Substitutions in a nanobody directed at a Chromobacterium lysozyme inhibitor domain protein

The target is a C-type lysozyme inhibitor domain-containing protein from Chromobacterium: MKAWKPALLGAALLGTAMAAVAEPVGEVMHTIKYRCNGSKMVVVEYPKPEQDSSAAIRLNWNNHHYRLTPAKVAQGERYVSQQLIWSLRDEQARLTTRGGRVLAQDCREMQLPASGS

The starting nanobody, numbered sequentially rather than by an antibody scheme: EVQLVESGGGTVQPGGSLRLSCEVSGTISNIIFLGWDRQAPGKQRELVATISVGGRKYYADSVKGRFAISRDKDKNTVYLEMNNLKPEDTAVYYCDVTRWKDNSDGVTKSWGQGTQVTVSS

Predicted starting complex, target first:
């Protein structure tokens, strides 16, 4: 039961495992996994480059999901919530609390495997 | 205004490797991403890879695990290392820059003239 949904047709496109179909667009986000000092892991979903670069990201830390919004900075990238700050500069990232306590540091993107992972 | 000059294209056999370079010059402000697009004959231009100013990377599914994007420490040059090349990678490769518009919430994108990559089978 695959459904195709053009913008004007009301065909319900949402199904299981549909490979779509045109748009689902599906993927408006892409995931990056980070390995940090102390064998810590942070997983972040960012908007794909074709999407709105001001959109929120979703960060997974210790099996909890957090929504962070971009904040302007002079260099690099920063994303903030009421609880957390995720900062990136020079291919390294850092996760801290709002009060400055470091939760994960020296976070680097894990290398993409040559075959599926 | 920005100028983008690609180099490093050429012809290789399947399984071969190439490294593309893009020198970015001119007045560059508010850069968000640097990246590479490609266009094969008869196809639409597609995104290949990007790197943000903070260093986060994105790859199209068709090149994940084979291509690697990187940037020079002085931030004026972006590279695309292409490994295990296949005939379907044959295309003109364009360097691109995405930046915030000065007076609005939108972005603007600029491309170079392109460099040809041919993977002969």
């Amino acid at each position: 039961m695959k459904a195709w949904k053009p913008a004007l047709l009301g065909a319900a496109l949402l199904g299981t495992a549909m490979a779509a179909v045109a748009e689902p667009v599906g993927e408006v986000m892409h995931t990056i996994k980070y390995r940090c000092n102390g064998s810590k892991m942070v997983v972040v979903e960012y908007p794909k480059p074709e999407q709105d670069s001001s959109a929120a990201i979703r960060l997974n830390w210790n099996n909890h999901h957090y929504r962070l919004t971009p904040a302007k900075v002079a260099q690099g990238e920063r994303y903030v919530s009421q609880q957390l700050i995720w900062s990136l500069r020079d291919e390294q990232a850092r996760l801290t609390t709002r009060g400055g306590r470091v939760l994960a540091q020296d976070c680097r993107e894990m290398q993409l495997p040559a075959s599926g992972s | 205004e920005v100028q983008l000059v690609e180099s490093g294209g050429g012809t290789v056999q399947p399984g071969g490797s190439l490294r593309l370079s893009c020198e970015v010059s001119g007045t560059i402000s508010n850069i968000i991403f640097l990246g590479w697009d490609r266009q094969a004959p008869g196809k639409q231009r597609e995104l290949v890879a990007t790197i943000s100013v903070g260093g986060r990377k994105y790859y199209a599914d068709s090149v994940k695990g084979r291509f690697a994007i990187s940037r020079d420490k002085d931030k004026n040059t972006v590279y695309l290392e292409m490994n295990n090349l296949k005939p379907e990678d044959t295309a003109v490769y364009y360097c691109d820059v995405t930046r915030w518009k000065d007076n609005s919430d939108g972005v603007t994108k600029s491309w170079g003239q392109g460099t040809q990559v041919t993977v002969s089978s």

Every structure, and every gain, loss or lack of change described here, is a computed estimate rather than a measurement.

The first candidate, R56N in CDR2, is predicted to bind far more weakly than the starting design, which remains the reference. The binder's Arg56 forms a salt bridge with target Glu77, hydrogen-bonds to Tyr79 and lies against Tyr46. Asparagine has neither the charge nor the reach of arginine, a likely cause, although the variant yields no reliable complex to inspect.

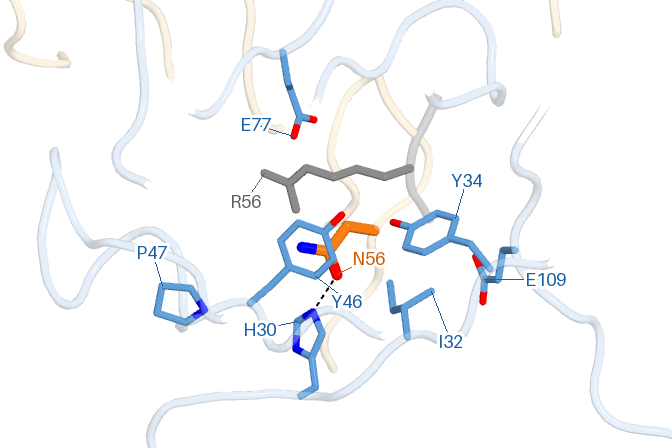
R56N near target Tyr34, Tyr46 and Glu77, with the old side chain gray, the new one orange and target residues blue. These views use one predicted model apiece and draw its polar contacts as dashes; only those that persist from model to model count as bonds in the text.

G54A is expected to enhance affinity and becomes the reference. The binder's Ala54 keeps the main-chain hydrogen bond to target Glu91, loses the one to Glu77, and now nestles against Gly76, Glu77 and Leu88. The added methyl group probably fills a small hollow, outweighing both that lost bond and the lost packing between binder Arg56 and target Glu77.

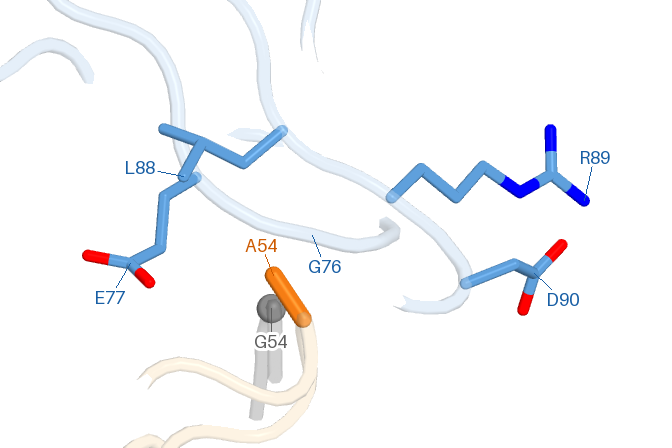
G54A beside target Gly76, Glu77 and Leu88.

With A54W, predicted affinity falls sharply. The variant cannot be placed on the target with confidence, so its contacts are unknown. The space that alanine occupies among target Gly76, Glu77 and Leu88 presumably takes a methyl group but not an indole ring, and the binder keeps Ala54.

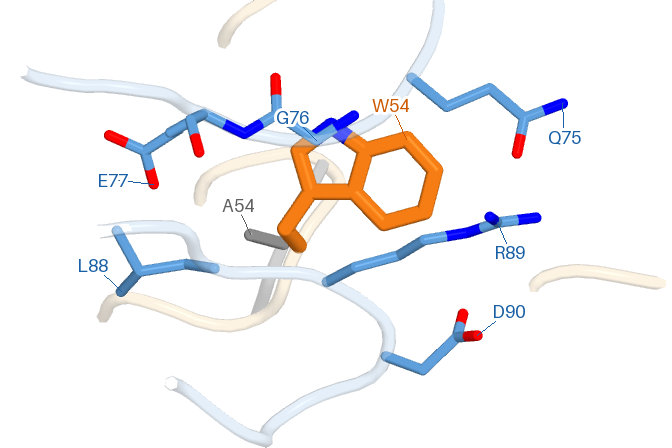
A54W laid onto the earlier design's pose, near target Gly76, Glu77 and Leu88.

Y58Q is predicted to impair binding and is dropped. The binder's Tyr58 rests against target His30, Lys48 and Pro49, whereas glutamine retains His30 and Pro49 but loses Lys48. A broad, rigid ring likely covers this patch better than a flexible amide does.

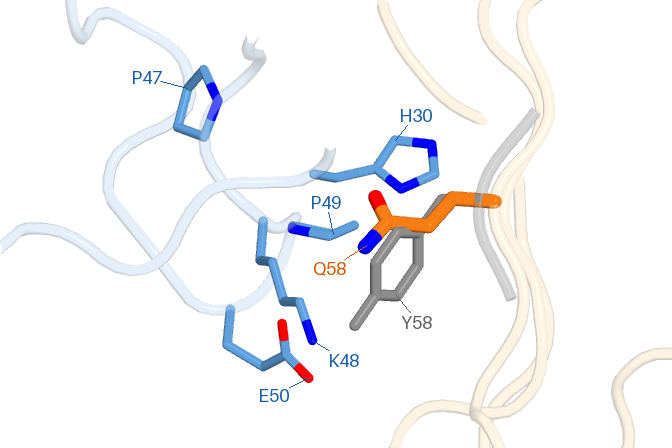
Y58Q with target His30, Lys48 and Pro49.

S52N is expected to reduce affinity greatly, so the binder retains Ser52. Both side chains hydrogen-bond to target Glu77, but only serine also fits closely against it. With asparagine the nanobody shifts, and its Trp100 leaves target Lys72. This suggests that the bond needs a small donor if the rest of the interface is to stay in place.

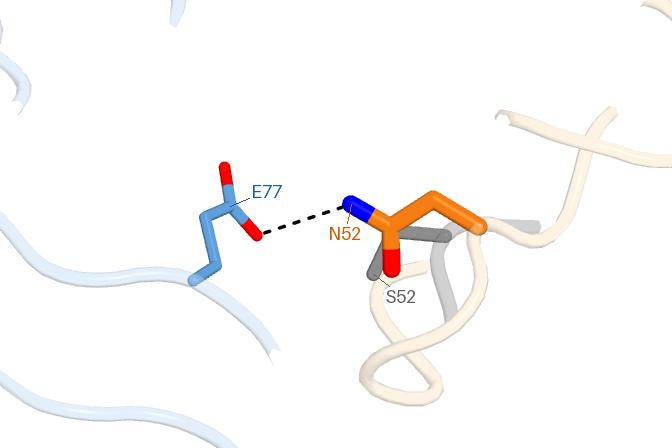
S52N next to target Glu77.

Y59R leaves predicted affinity essentially unchanged and is not carried forward. Neither tyrosine nor arginine makes a lasting contact with the target here, which may be why so large a change in chemistry is tolerated right beside the binder's Tyr58.

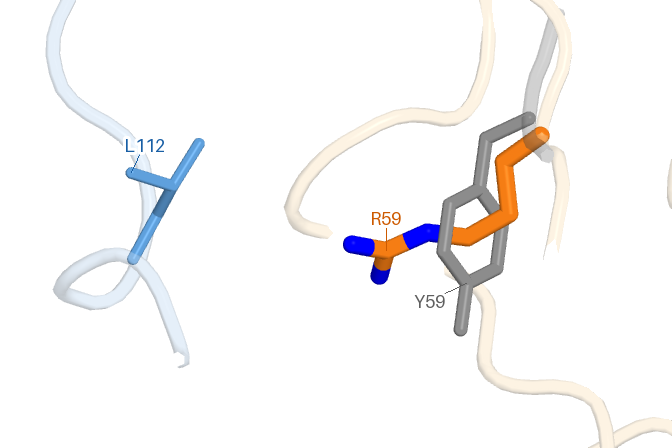
Y59R, shown with target Leu112.

The combination S52T+R56Y+K101D is predicted to bind much more weakly, and the reference stands. In the reference, binder Ser52 and Arg56 both engage target Glu77, while binder Lys101 only grazes target Lys72. No dependable binding mode emerges for the variant. Removing the positive charge that pairs with Glu77 is a plausible cause, but the three substitutions cannot be separated.

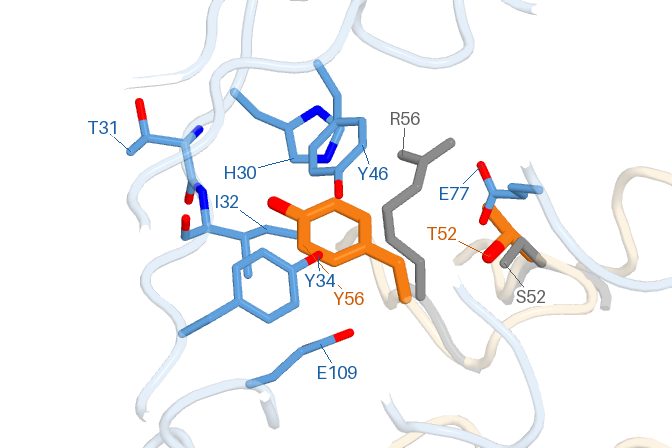
R56Y+S52T laid onto the earlier design's pose, near target Ile32, Tyr46 and Glu77.

Predicted affinity rises with F33Y+K57R, and both substitutions enter the reference. In CDR1, Phe33 touches target Ser53, whereas Tyr33 meets Pro49. The binder's Arg57 keeps the backbone hydrogen bond to target Glu109 and forms a salt bridge with Glu91, which lysine makes in the starting design but not after G54A. The nanobody also moves: its Trp100 trades target Lys72 for Ser53, and its Arg56 loses the bond to target Tyr79. Arginine's longer reach and the extra contact with the proline could each contribute, but neither is tested alone.

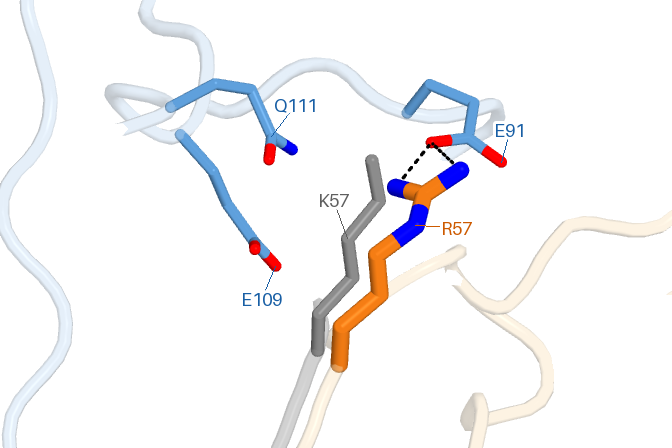
K57R among target Glu91, Glu109 and Gln111.

T50M is predicted to impair binding severely and is set aside. Methionine touches target Pro49 just as threonine does, but binder Tyr33 loses that proline, and binder Trp100 moves from target Ser53 back to Lys72. The longer side chain seems to crowd a spot that several binder residues share.

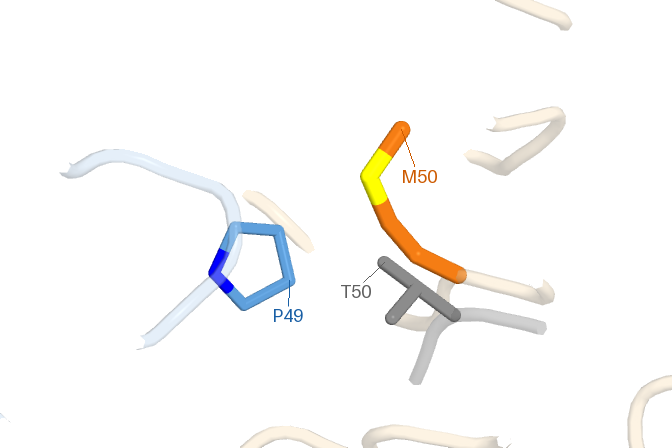
T50M beside target Pro49.

I32K, in the binder's CDR1, is predicted to bind more tightly and becomes the reference. Isoleucine only brushes target Ser53, and lysine has no persistent partner in this comparison, so the contacts do not explain the gain. Other models of the same sequence show Lys32 hydrogen-bonding to that serine, which is a tentative clue at most.

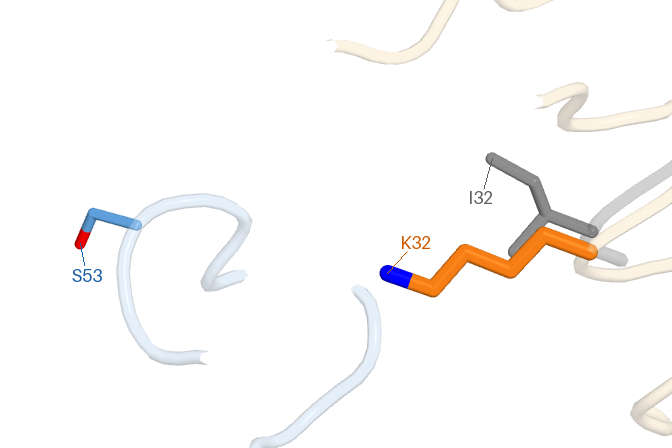
The binder's I32K substitution with target Ser53.

Made on this newer reference, R56N again lowers predicted affinity steeply and is rejected. The binder's Asn56 still touches target Ile32 and hydrogen-bonds to Tyr34 and Tyr46, but the Glu77 salt bridge is gone. The nanobody shifts, separating its Ala54 from target Gly76 and breaking the bond between its Arg57 and target Glu109. New neutral hydrogen bonds apparently cannot replace a long, charged side chain here.

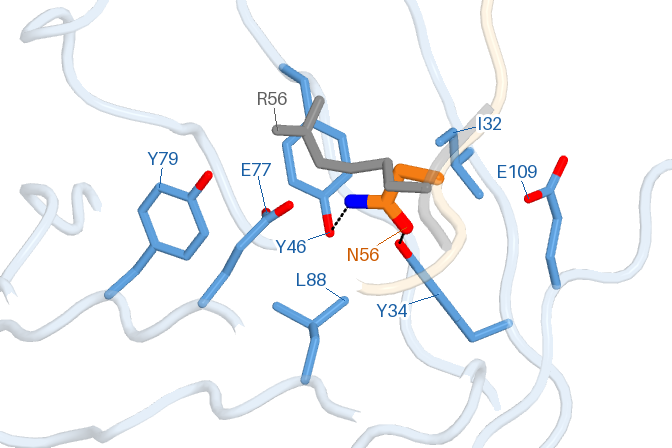
R56N among target Ile32, Tyr34, Tyr46, Glu77 and Tyr79.

V107G, in CDR3, has no appreciable effect on predicted binding, and valine stays. It makes only glancing contact with target Asp52, and glycine makes no stable contact, so there is probably little to lose.

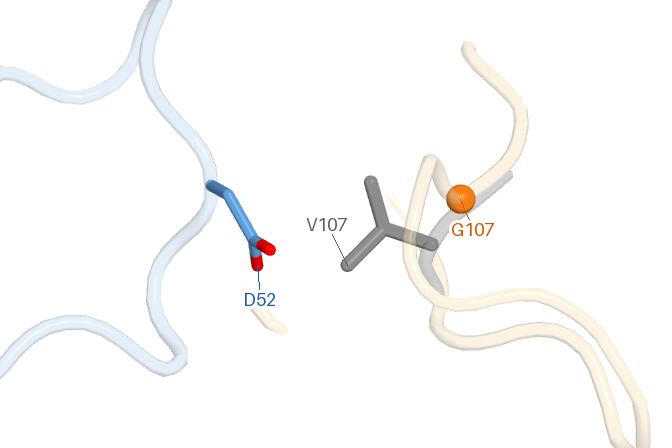
V107G near target Asp52.

Y59V+W100F+D105F is predicted to improve binding and is adopted as the reference. Binder positions 59 and 100 hold no steady contact on either side of this comparison. Asp105 has none either, but Phe105 settles against target Ser53, Ser54, Pro70, Ala71 and Lys72, with a backbone hydrogen bond to Ser53. As the pose adjusts, binder Ser104 gains a backbone hydrogen bond to target Lys72. A phenyl ring should suit proline, alanine and the hydrocarbon stem of lysine better than a carboxylate does, although no candidate isolates D105F from its companions.

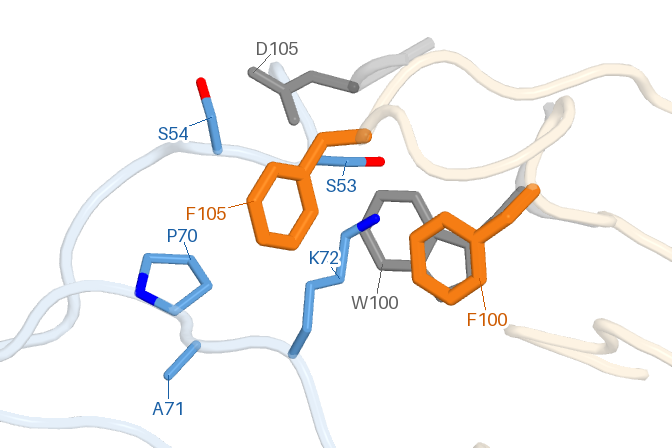
D105F+W100F with target Ser53, Ser54, Pro70, Ala71 and Lys72.

Y58D is expected to reduce affinity substantially, so tyrosine is kept. Aspartate forms a salt bridge with target Lys48 and still meets His30, but gives up Pro49. Elsewhere, binder Ala54, Arg57 and Ser104 lose their contacts with target Gly76, Glu109 and Lys72, respectively. A charge pair appears to be poor compensation for the ring's surface.

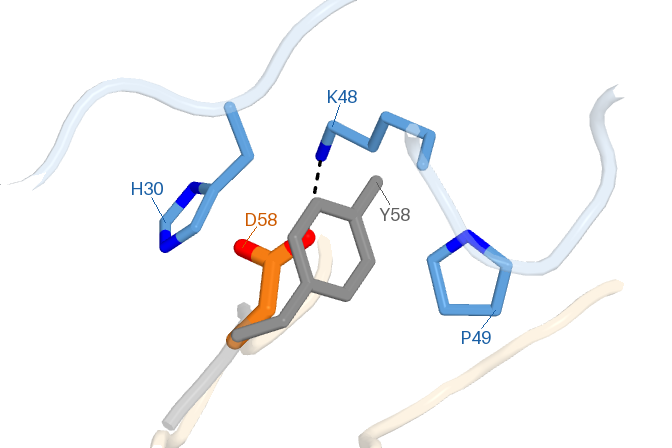
Y58D beside target His30, Lys48 and Pro49.

Predicted affinity falls with R56K+Y58F+N103L, leaving the reference as it is. The binder's Lys56 and Phe58 reproduce the contacts of the residues they replace, including the salt bridge to target Glu77. Leu103, however, lacks the backbone hydrogen bond that binder Asn103 makes with target Lys72. Binder Val53 also loses target Gly76, and binder Phe105 loses target Ser54. This candidate alone cannot show which substitution is responsible.

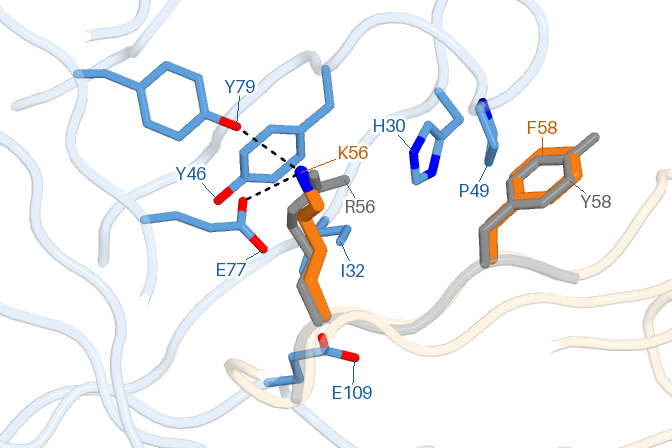
R56K+Y58F near target His30, Tyr46, Pro49, Glu77 and Tyr79.

Y58F by itself is predicted to bind about as well as the reference, which keeps Tyr58. Phenylalanine covers target His30, Lys48 and Pro49 as tyrosine does, suggesting that the ring matters and the hydroxyl is dispensable. The previous candidate's decline therefore more likely comes from R56K, N103L or both.

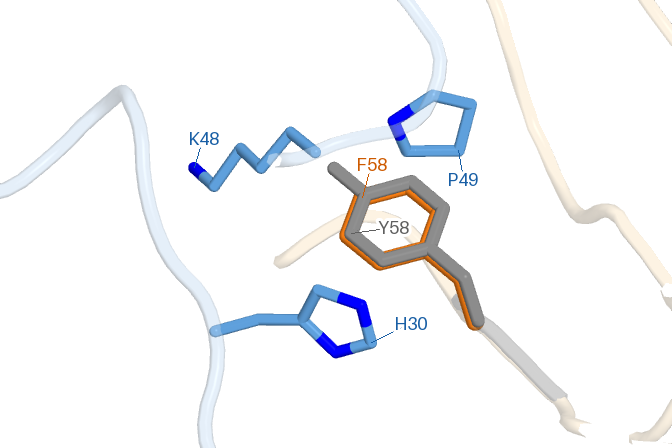
Y58F with target His30, Lys48 and Pro49.

Y58N+N103Q+F105Y is predicted to bind far more weakly and is discarded. The binder's Asn58 loses target Lys48, and its Gln103 merely skims target Lys72 where asparagine has a backbone hydrogen bond. Of the target patch beneath Phe105, Tyr105 retains only Ser54. Hydrogen bonds from binder Lys32 to target Ser53 and from binder Ser104 to target Lys72 also disappear. Losing the ring at 58 fits the earlier results, and the added hydroxyl at 105 may fit poorly, but their shares are unknown.

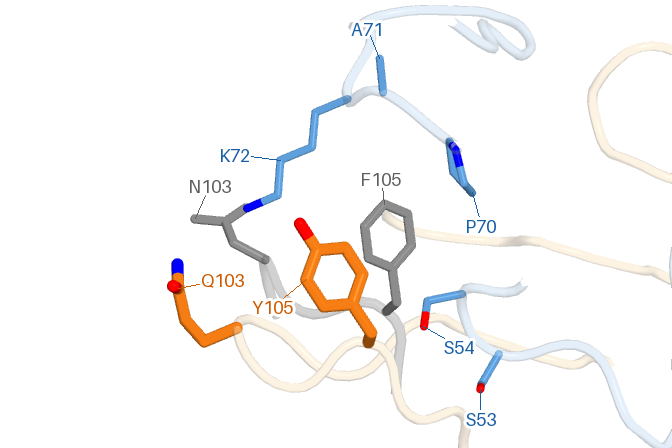
F105Y+N103Q near target Ser53, Ser54, Pro70, Ala71 and Lys72.

With R57F, predicted affinity falls markedly, and the binder retains Arg57. Phenylalanine preserves the backbone hydrogen bond to target Glu109 and leans against that residue, but cannot form the salt bridge with Glu91. A site flanked by glutamates likely favors a positive charge over a nonpolar ring.

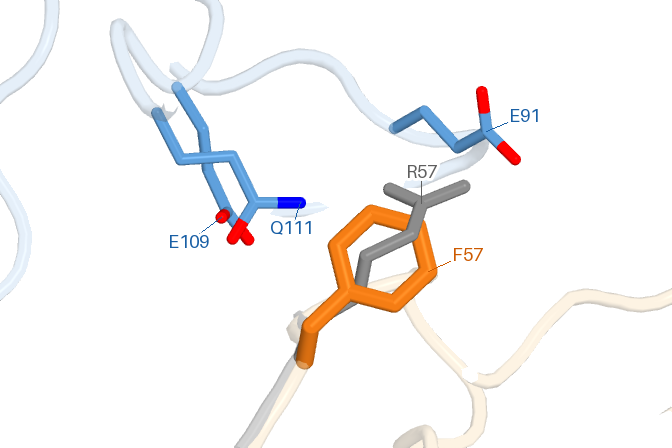
R57F among target Glu91, Glu109 and Gln111.

The best design overall carries I32K+F33Y+G54A+K57R+Y59V+W100F+D105F and is predicted to bind far more tightly than the starting nanobody, with a confidently modelled interface: EVQLVESGGGTVQPGGSLRLSCEVSGTISNIKYLGWDRQAPGKQRELVATISVAGRRYVADSVKGRFAISRDKDKNTVYLEMNNLKPEDTAVYYCDVTRFKDNSFGVTKSWGQGTQVTVSS

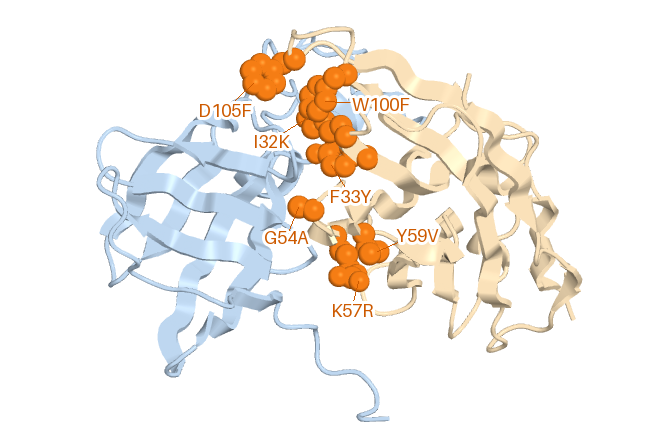
The whole final complex, with the target pale blue, the binder pale orange and side chains that differ from the start as orange spheres.

The predictions favor a binder whose CDR2 meets the target's acidic strand and loop residues with long, positive side chains: Arg56 for target Glu77 and Arg57 for target Glu91. Every candidate that removes either charge is predicted to bind much more weakly. Lysine at 56 preserves the contacts but is untested alone. Nearby binder positions favor small residues, with Ser52 bonding to target Glu77, Ala54 fitting against target Gly76 and Leu88, and Thr50 sharing target Pro49 with binder Tyr33 and Leu47. Position 58 calls for an aromatic ring, tyrosine or phenylalanine, across target His30, Lys48 and Pro49.

In CDR3, the favored design lays Phe105 on the target patch around Ser53 and Pro70, supported by backbone hydrogen bonds from binder Asn103 and Ser104 to target Lys72, though this evidence comes only from combined substitutions. Lysine is preferred to isoleucine at binder position 32. Framework Asp61 and Lys73 form modelled salt bridges with target Lys48 and Asp90, but their contribution is untested. Binder positions 59 and 107 appear tolerant. The predictions argue against added bulk at binder positions 50 and 52, a large side chain at 54, neutral residues at 56 or 57, and trading the ring at 58 for an amide or an acid, even when a new hydrogen bond or salt bridge comes in return.